The target is an EIIB domain protein of a phosphotransferase system from Erysipelotrichaceae. Its binding site is a largely helical surface, edged by a strand and a loop, that mixes hydrophobic and charged side chains. The binder is a nanobody, numbered sequentially along its chain.

Target sequence: MKTIEIRFVCMGGVHATIFKEKLQSLMKDKERCIIKMCSPQDVIPCDLIVLLPMLAYRKKDLEKFVRKNEYIIPLDHYIYSSLQPDLFLSNLEILVDDILHSALT

Starting nanobody: QVQLQESGGGLVQAGDSLRLSCTTSGSTFSSYIMGWFRQAPGEEREFGASILNGGITVYADSVKGRFTISRDNAKNTVYLQMNSLKAEDTAVYYCAALSGSRLREVEAYDYWGQGTQVTVSS

Backbone model:
């Protein structure tokens, strides 16, 4: 069984931690998806990157850590600031599914 | 029940641009993943591009960088901007709507338009 490694790229802090924990708890494939927080300079190869809005400018230099550009997603500012990860969740789960189906070919 | 209507196809020269549109009937457009597929003569229908209801876009490698998918939820319309067209892009282009998650798979899409012909001459 393949585990999907998701990097939540942030500068740390309570707001980022709360958002990441809520997002992780809502995912339907919780045991197959591991979300880990890291700073931009500590990113290592992974399946998908979620990038905080203020770090959106780092998208280009972090693309090398994911297999396809669509697997690096700048988080919408309103969704992040309002702590409503459920508004993002359906798109994230669709991309996770896309990664899993690509691996089976 | 969703009805899809493509428009904007035609005959163009290699190197030209063309913009396809697809309008949907119904108030649930914003909840669907929308996709563009194409079928060249003698070939199977293949994935071109899709746009998720949150605006994330996914492309086939053969069109990435040249084609841009976009959506306007207020107008119930999805667009395909096709730049730097090649003879190999000649096909019938189909708009499709997906309520599921397997966005690259023809069989996964629930609703289809009738298609619009795009012909690229050299």
């Amino acid at each position: 069984m393949k585990t999907i490694e998701i990097r939540f790229v942030c500068m740390g802090g309570v707001h980022a931690t709360i958002f990441k924990e809520k997002l992780q708890s809502l995912m339907k494939d919780k045991e197959r998806c591991i979300i880990k927080m890291c700073s931009p300079q500590d990113v290592i190869p992974c399946d998908l990157i979620v990038l905080l809005p203020m770090l959106a400018y780092r998208k280009k230099d972090l693309e090398k850590f994911v297999r396809k550009n669509e697997y690096i997603i700048p988080l919408d500012h309103y969704i992040y600031s309002s702590l409503q990860p459920d508004l993002f969740l359906s798109n994230l789960e669709i991309l996770v599914d896309d990664i899993l189906h690509s691996a089976l070919t | 029940q969703v009805q899809l209507q493509e428009s904007g196809g035609g005959l163009v020269q290699a190197g030209d641009s063309l913009r396809l549109s697809c309008t949907t009937s119904g108030s649930t457009f914003s909840s669907y993943i929308m996709g563009w597929f194409r079928q060249a003569p003698g070939e199977e229908r293949e994935f071109g591009a899709s746009i998720l209801n949150g605006g994330i876009t996914v492309y086939a490698d053969s069109v990435k960088g040249r084609f841009t998918i976009s959506r306007d939820n207020a107008k119930n319309t999805v667009y395909l901007q096709m730049n730097s067209l090649k003879a190999e892009d000649t096909a019938v282009y189909y708009c499709a709507a997906l309520s599921g998650s397997r966005l690259r798979e023809v069989e996964a899409y629930d609703y289809w338009g009738q298609g619009t012909q795009v012909t690229v001459s050299s």

Every structure and outcome here is computed, and none is measured.

At the start, the nanobody's I33 in CDR1 and L52 and I56 in CDR2 rest against target I73, N91, I94 and L95. Framework K64 and CDR3 R104 both pair with target E70, and R104 also with target D98. Substitutions are always in the nanobody, and each candidate is compared with the working design, the best so far.

Problem: What does I33V/V58N/E105P, one change in each CDR, do to the starting design?

Solution: It ranks far lower. The model finds no reliable pose, so the contacts of I33 with target I94 and of V58 with target E70 cannot be followed, and no single substitution can be blamed.

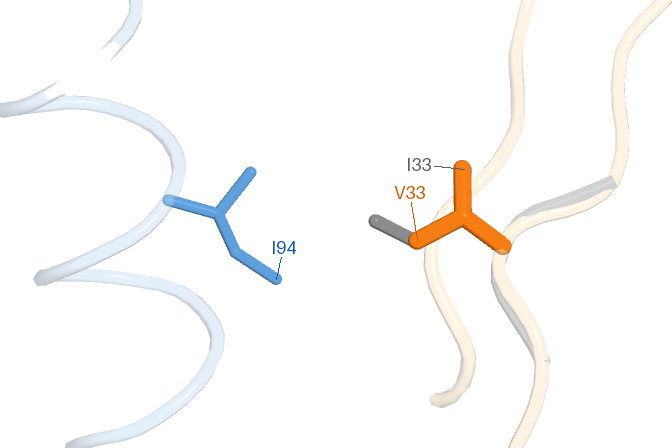
I33V near target I94, laid onto the earlier pose, with the old side chain gray, the new one orange and target residues blue, as in all close-ups. Dashes in these pictures mark polar contacts in a single prediction; the description keeps to bonds found in a majority of the models.

Problem: How does I33V/I56D/E105W compare?

Solution: Predicted affinity falls steeply, again without a dependable pose. Aspartate puts a charge where I56 lay against target I73, N91 and L95, a plausible cost that cannot be separated from the other changes.

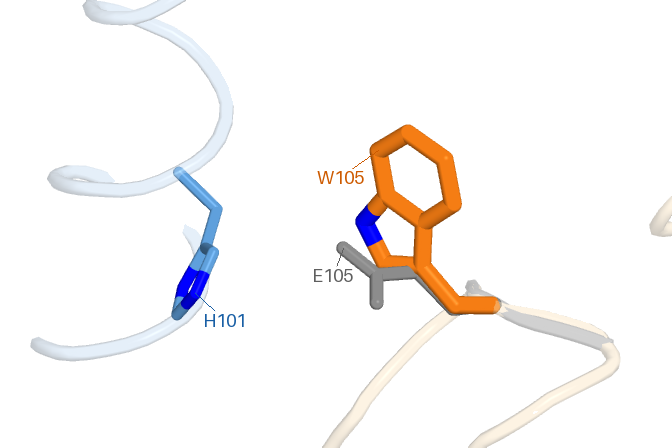
E105W near target H101, laid onto the earlier pose.

Problem: What follows from L52F/N53Y/I56N, all in CDR2?

Solution: The ranking holds about level. F52 keeps target N91 and I94 and adds L95, while N56 retains only target I73 and Y53 makes no lasting contact. The larger ring may make up for what position 56 gives up.

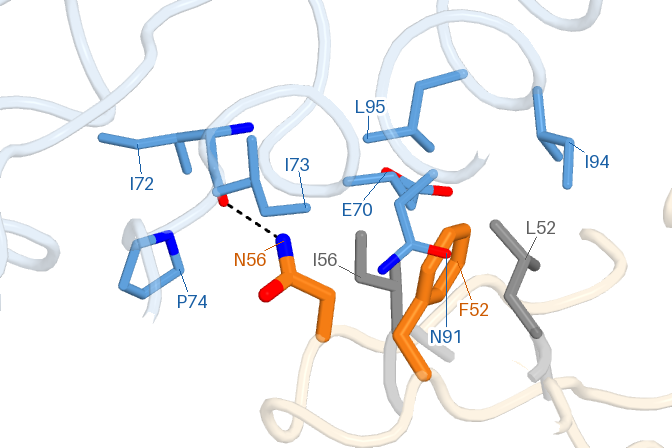
I56N and L52F with target I73, N91, I94 and L95.

Problem: What happens with R102N in CDR3?

Solution: Predicted affinity is essentially unchanged. Arginine lay against target H101, which the shorter asparagine only grazes, and binder V58 picks up target Y71. The H101 contact seems to contribute little here.

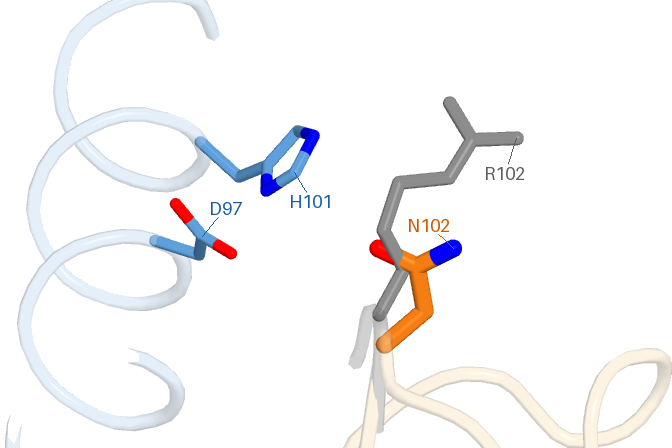
R102N with target D97 and H101.

Problem: Where does L52F/Y59M/S101A land?

Solution: It ties in silico. F52 again adds target L95, and position 59 still just brushes target E70. Alanine lacks serine's hydroxyl, so a hydrogen bond to target D97 becomes simple packing, but binder R102 gains a salt bridge there, perhaps compensating.

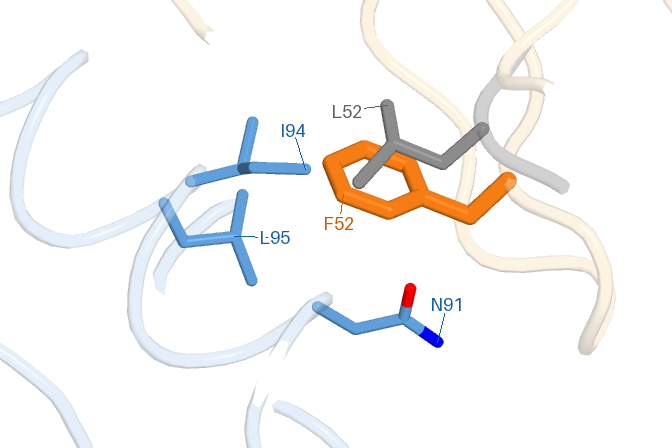
L52F with target N91, I94 and L95.

Problem: What is the effect of I56L in CDR2?

Solution: It is predicted to bind more weakly. Isoleucine touched target I73, N91 and L95, whereas leucine yields no trustworthy pose. The two are isomers, so branching may matter, though no contacts are available to confirm it.

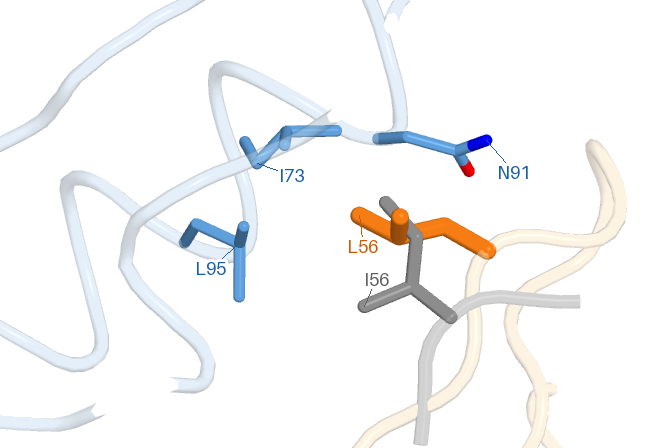
I56L with target I73, N91 and L95.

Problem: How does G54E in CDR2 fare?

Solution: It ranks about the same. Glycine hardly reached target N91, while glutamate rests against it and forms a hydrogen bond. Binder R102 loses target H101, and the new polar contact brings no net gain.

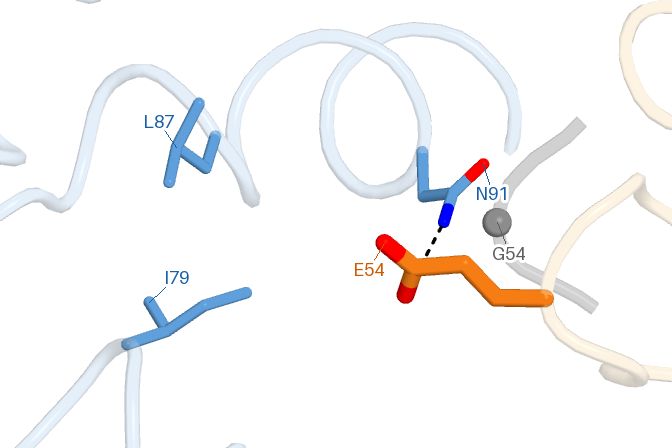
G54E with target I79, L87 and N91.

Problem: And N53S/G54D/E105K?

Solution: The prediction barely moves. D54 also packs against target N91 and hydrogen-bonds to it, S53 only skims it, and K105 loses glutamate's faint touch on target H101. Such a bond may merely replace one with water.

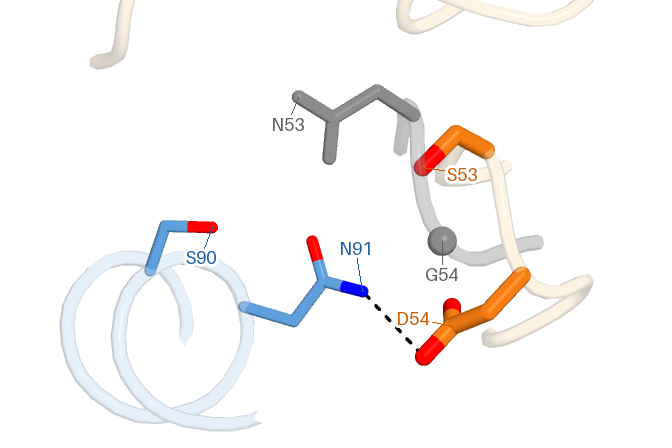
G54D and N53S with target S90 and N91.

Problem: What does N53Y do alone?

Solution: It comes out level. Asparagine brushed target S90 and N91, and tyrosine hydrogen-bonds to S90, apparently to little benefit.

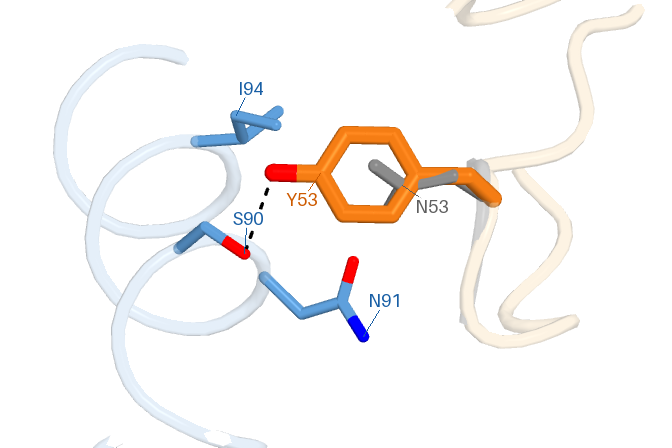
N53Y with target S90, N91 and I94.

Problem: What comes of three aromatic substitutions, L52Y/Y59F/S101F?

Solution: The candidate underperforms badly in silico, with no credible pose. L52 sat against target N91 and I94, and S101 bonded to target D97. Burying a hydroxyl at the first position or crowding a ring into the second could be responsible.

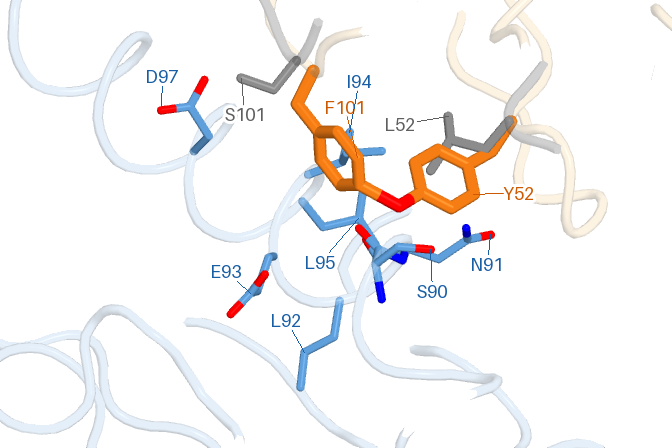
S101F and L52Y near target N91, I94, L95 and D97, laid onto the earlier pose.

Problem: How does L52I/G54S/I56T in CDR2 rank?

Solution: It stays even with the working design. I52 trades target I94 for L95, S54 reaches target I73, T56 keeps only target L95, and binder R102 lets go of target H101. The loop seems to redistribute its contacts.

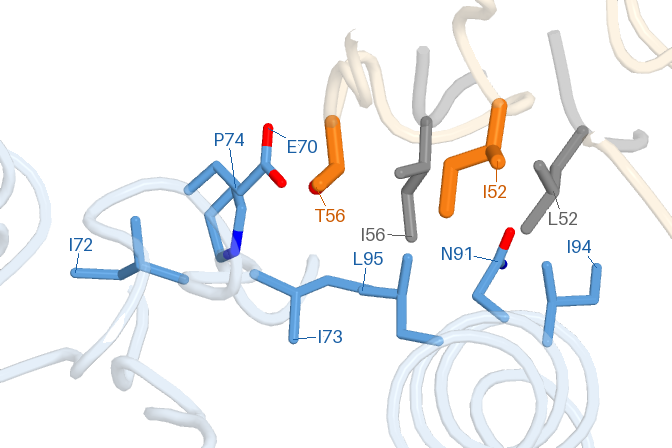
I56T and L52I with target I73, N91, I94 and L95.

Problem: What does T28S/I33V/N53S, spanning CDR1 and CDR2, bring?

Solution: Predicted affinity rises, and this becomes the working design. S53 hydrogen-bonds to target N91, which asparagine only grazed. V33 eases away from target I94, and position 28 has no stable contact either way. The new bond may help, but no substitution is isolated, and N53S appeared earlier without a gain.

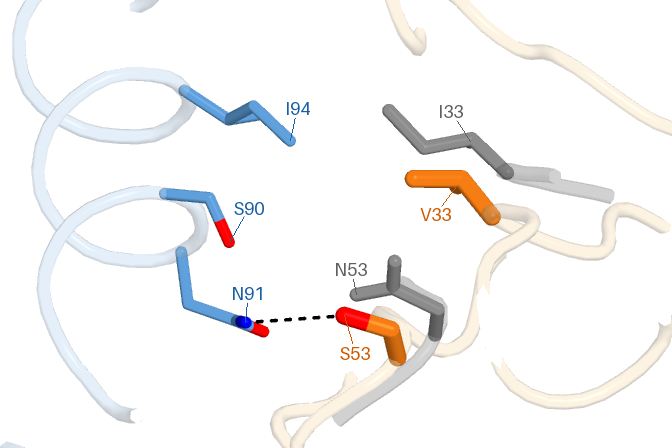
N53S and I33V with target S90, N91 and I94.

Problem: On this new background, what about G54D/G55L/L103S?

Solution: It comes out far behind in the prediction, and the pose is unresolved. G54 had a backbone hydrogen bond to target N91, while G55 and L103 lightly touched target N91 and I94, respectively. Replacing both glycines might strain the CDR2 turn.

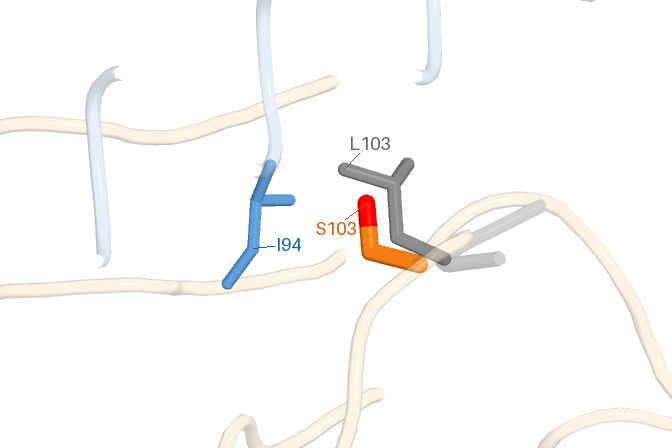
L103S near target I94, laid onto the earlier pose.

Problem: What does G54L do?

Solution: It is predicted to bind far more tightly and is carried forward. Leucine keeps the backbone bond to target N91 and packs against target I79, F88 and N91. Elsewhere, binder V58 and S101 settle against target E70 and D97, and R104 loses a hydrogen bond to target Y71. Leucine probably buries a hydrophobic patch that glycine cannot reach and the polar replacements did not engage.

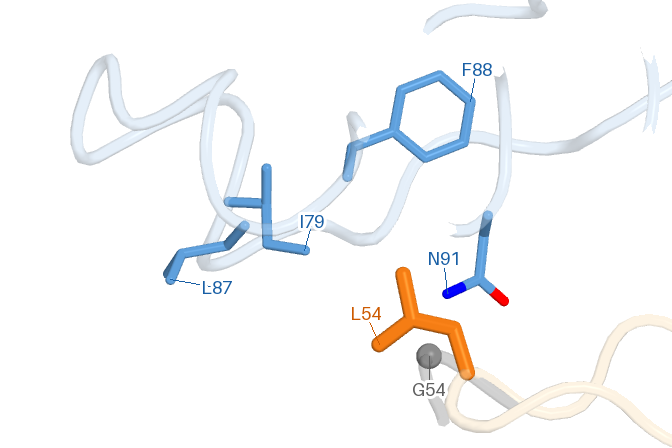
G54L with target I79, L87, F88 and N91.

Problem: With L54 in place, how does S53R/V58I/L103F perform?

Solution: It ranks much lower. F103 extends from target D98 to I94 and L95, I58 stays on target E70, and R53 bonds to target N91 through its backbone. However, L54 loses target I79 and F88, suggesting that the added bulk displaces a more valuable contact.

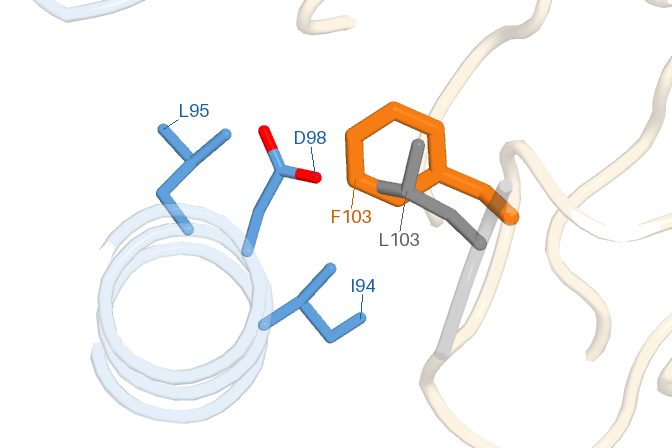
L103F with target I94, L95 and D98.

Problem: What is the result of S53G/I56L/S101A?

Solution: Predicted affinity falls. L56 keeps target I73 but loses N91 and L95, consistent with the earlier decline for I56L alone. G53 bonds to target N91 through its backbone, and A101 stays on target D97. At target E70, binder Y59 gains a backbone bond while R104 loses its salt bridge.

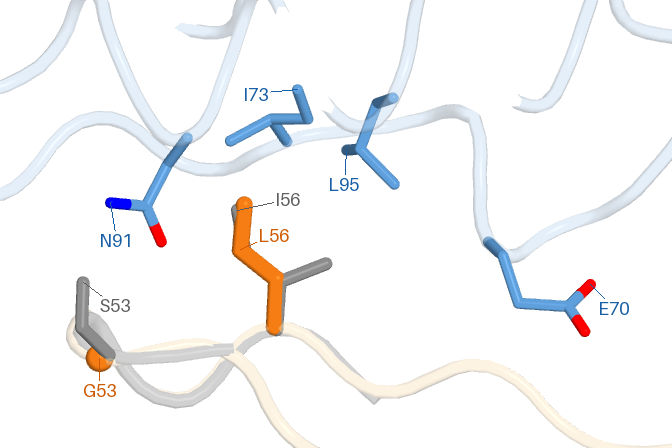
I56L and S53G with target E70, I73, N91 and L95.

Problem: Where does S53A/L103A/R104Y stand?

Solution: It trails by a wide margin in silico, with no settled pose. The substitutions remove the hydroxyl beside target N91, the leucine on target D98 and the charge that paired with target E70 and D98. Any of these could matter.

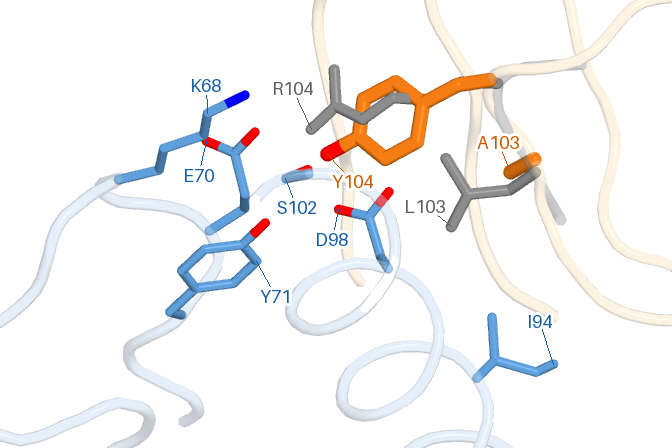
R104Y and L103A near target K68, E70, I94 and D98, laid onto the earlier pose.

Problem: What happens with L54E/L98N/E105N?

Solution: It is predicted to bind much more weakly, and its placement is uncertain. Binder L98 and E105 in CDR3 had little or no target contact, so the likeliest cause is a charge replacing the leucine on target I79 and F88, although this is not isolated.

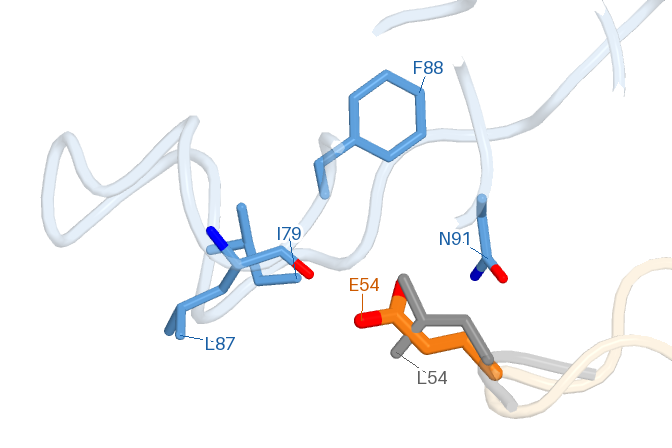
L54E with target I79, L87, F88 and N91.

Problem: How does L54F/S101A/R102K compare?

Solution: Predicted affinity drops sharply. F54 lies against target D76 and I79, losing F88 and N91. A101 and K102 only graze target D97, whereas R102 formed a salt bridge with it and a hydrogen bond to target H101. Binder L52, I56 and R104 also lose contacts, while L98 gains target I94. The ring may fit poorly, but the CDR3 changes could share the blame.

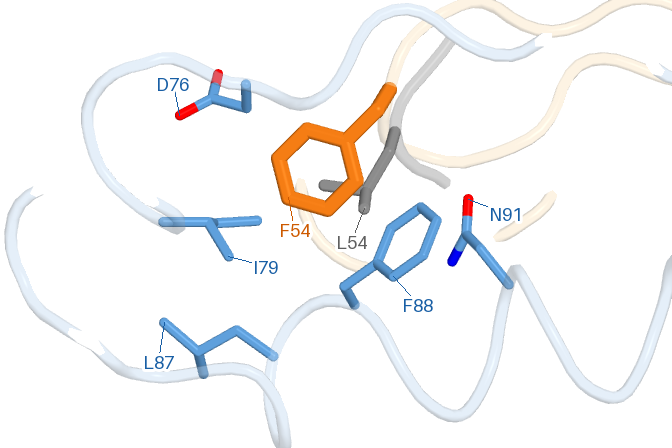
L54F with target D76, I79, L87, F88 and N91.

The best design overall carries T28S/I33V/N53S/G54L. It ranks far above the start, with a moderately confident predicted interface.

Final nanobody: QVQLQESGGGLVQAGDSLRLSCTTSGSSFSSYVMGWFRQAPGEEREFGASILSLGITVYADSVKGRFTISRDNAKNTVYLQMNSLKAEDTAVYYCAALSGSRLREVEAYDYWGQGTQVTVSS

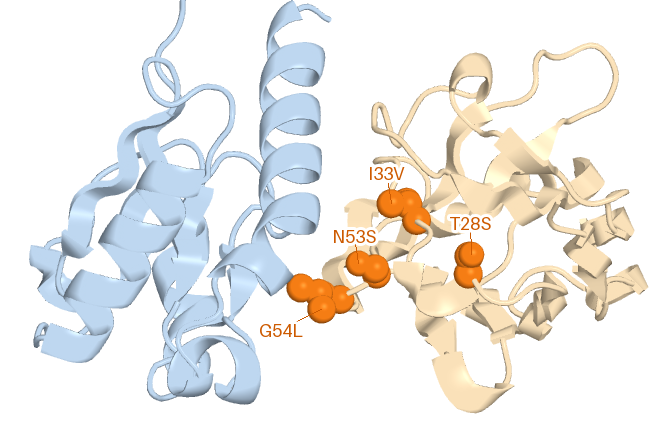
The final complex, with the target pale blue, the nanobody pale orange and the side chains that differ from the start as orange spheres.

Against this target, the predictions favor a largely hydrophobic CDR2. The clearest preference is leucine at binder position 54, reaching target I79 and F88 while its backbone bonds to N91. Binder L52 and I56 cover target I73, N91, I94 and L95, and a small serine at 53 bonds to N91. Basic side chains suit the acidic edge, with binder R102 at target D97, R104 at E70 and D98, and K64 at E70, though R102 was dispensable in the starting design.

The predictions argue against leucine at binder position 56 and against bulky combinations that pull L54 off its patch. Acidic residues at 54 offer no gain over glycine, and candidates that replace L54 with glutamate or phenylalanine, alongside other changes, rank far lower.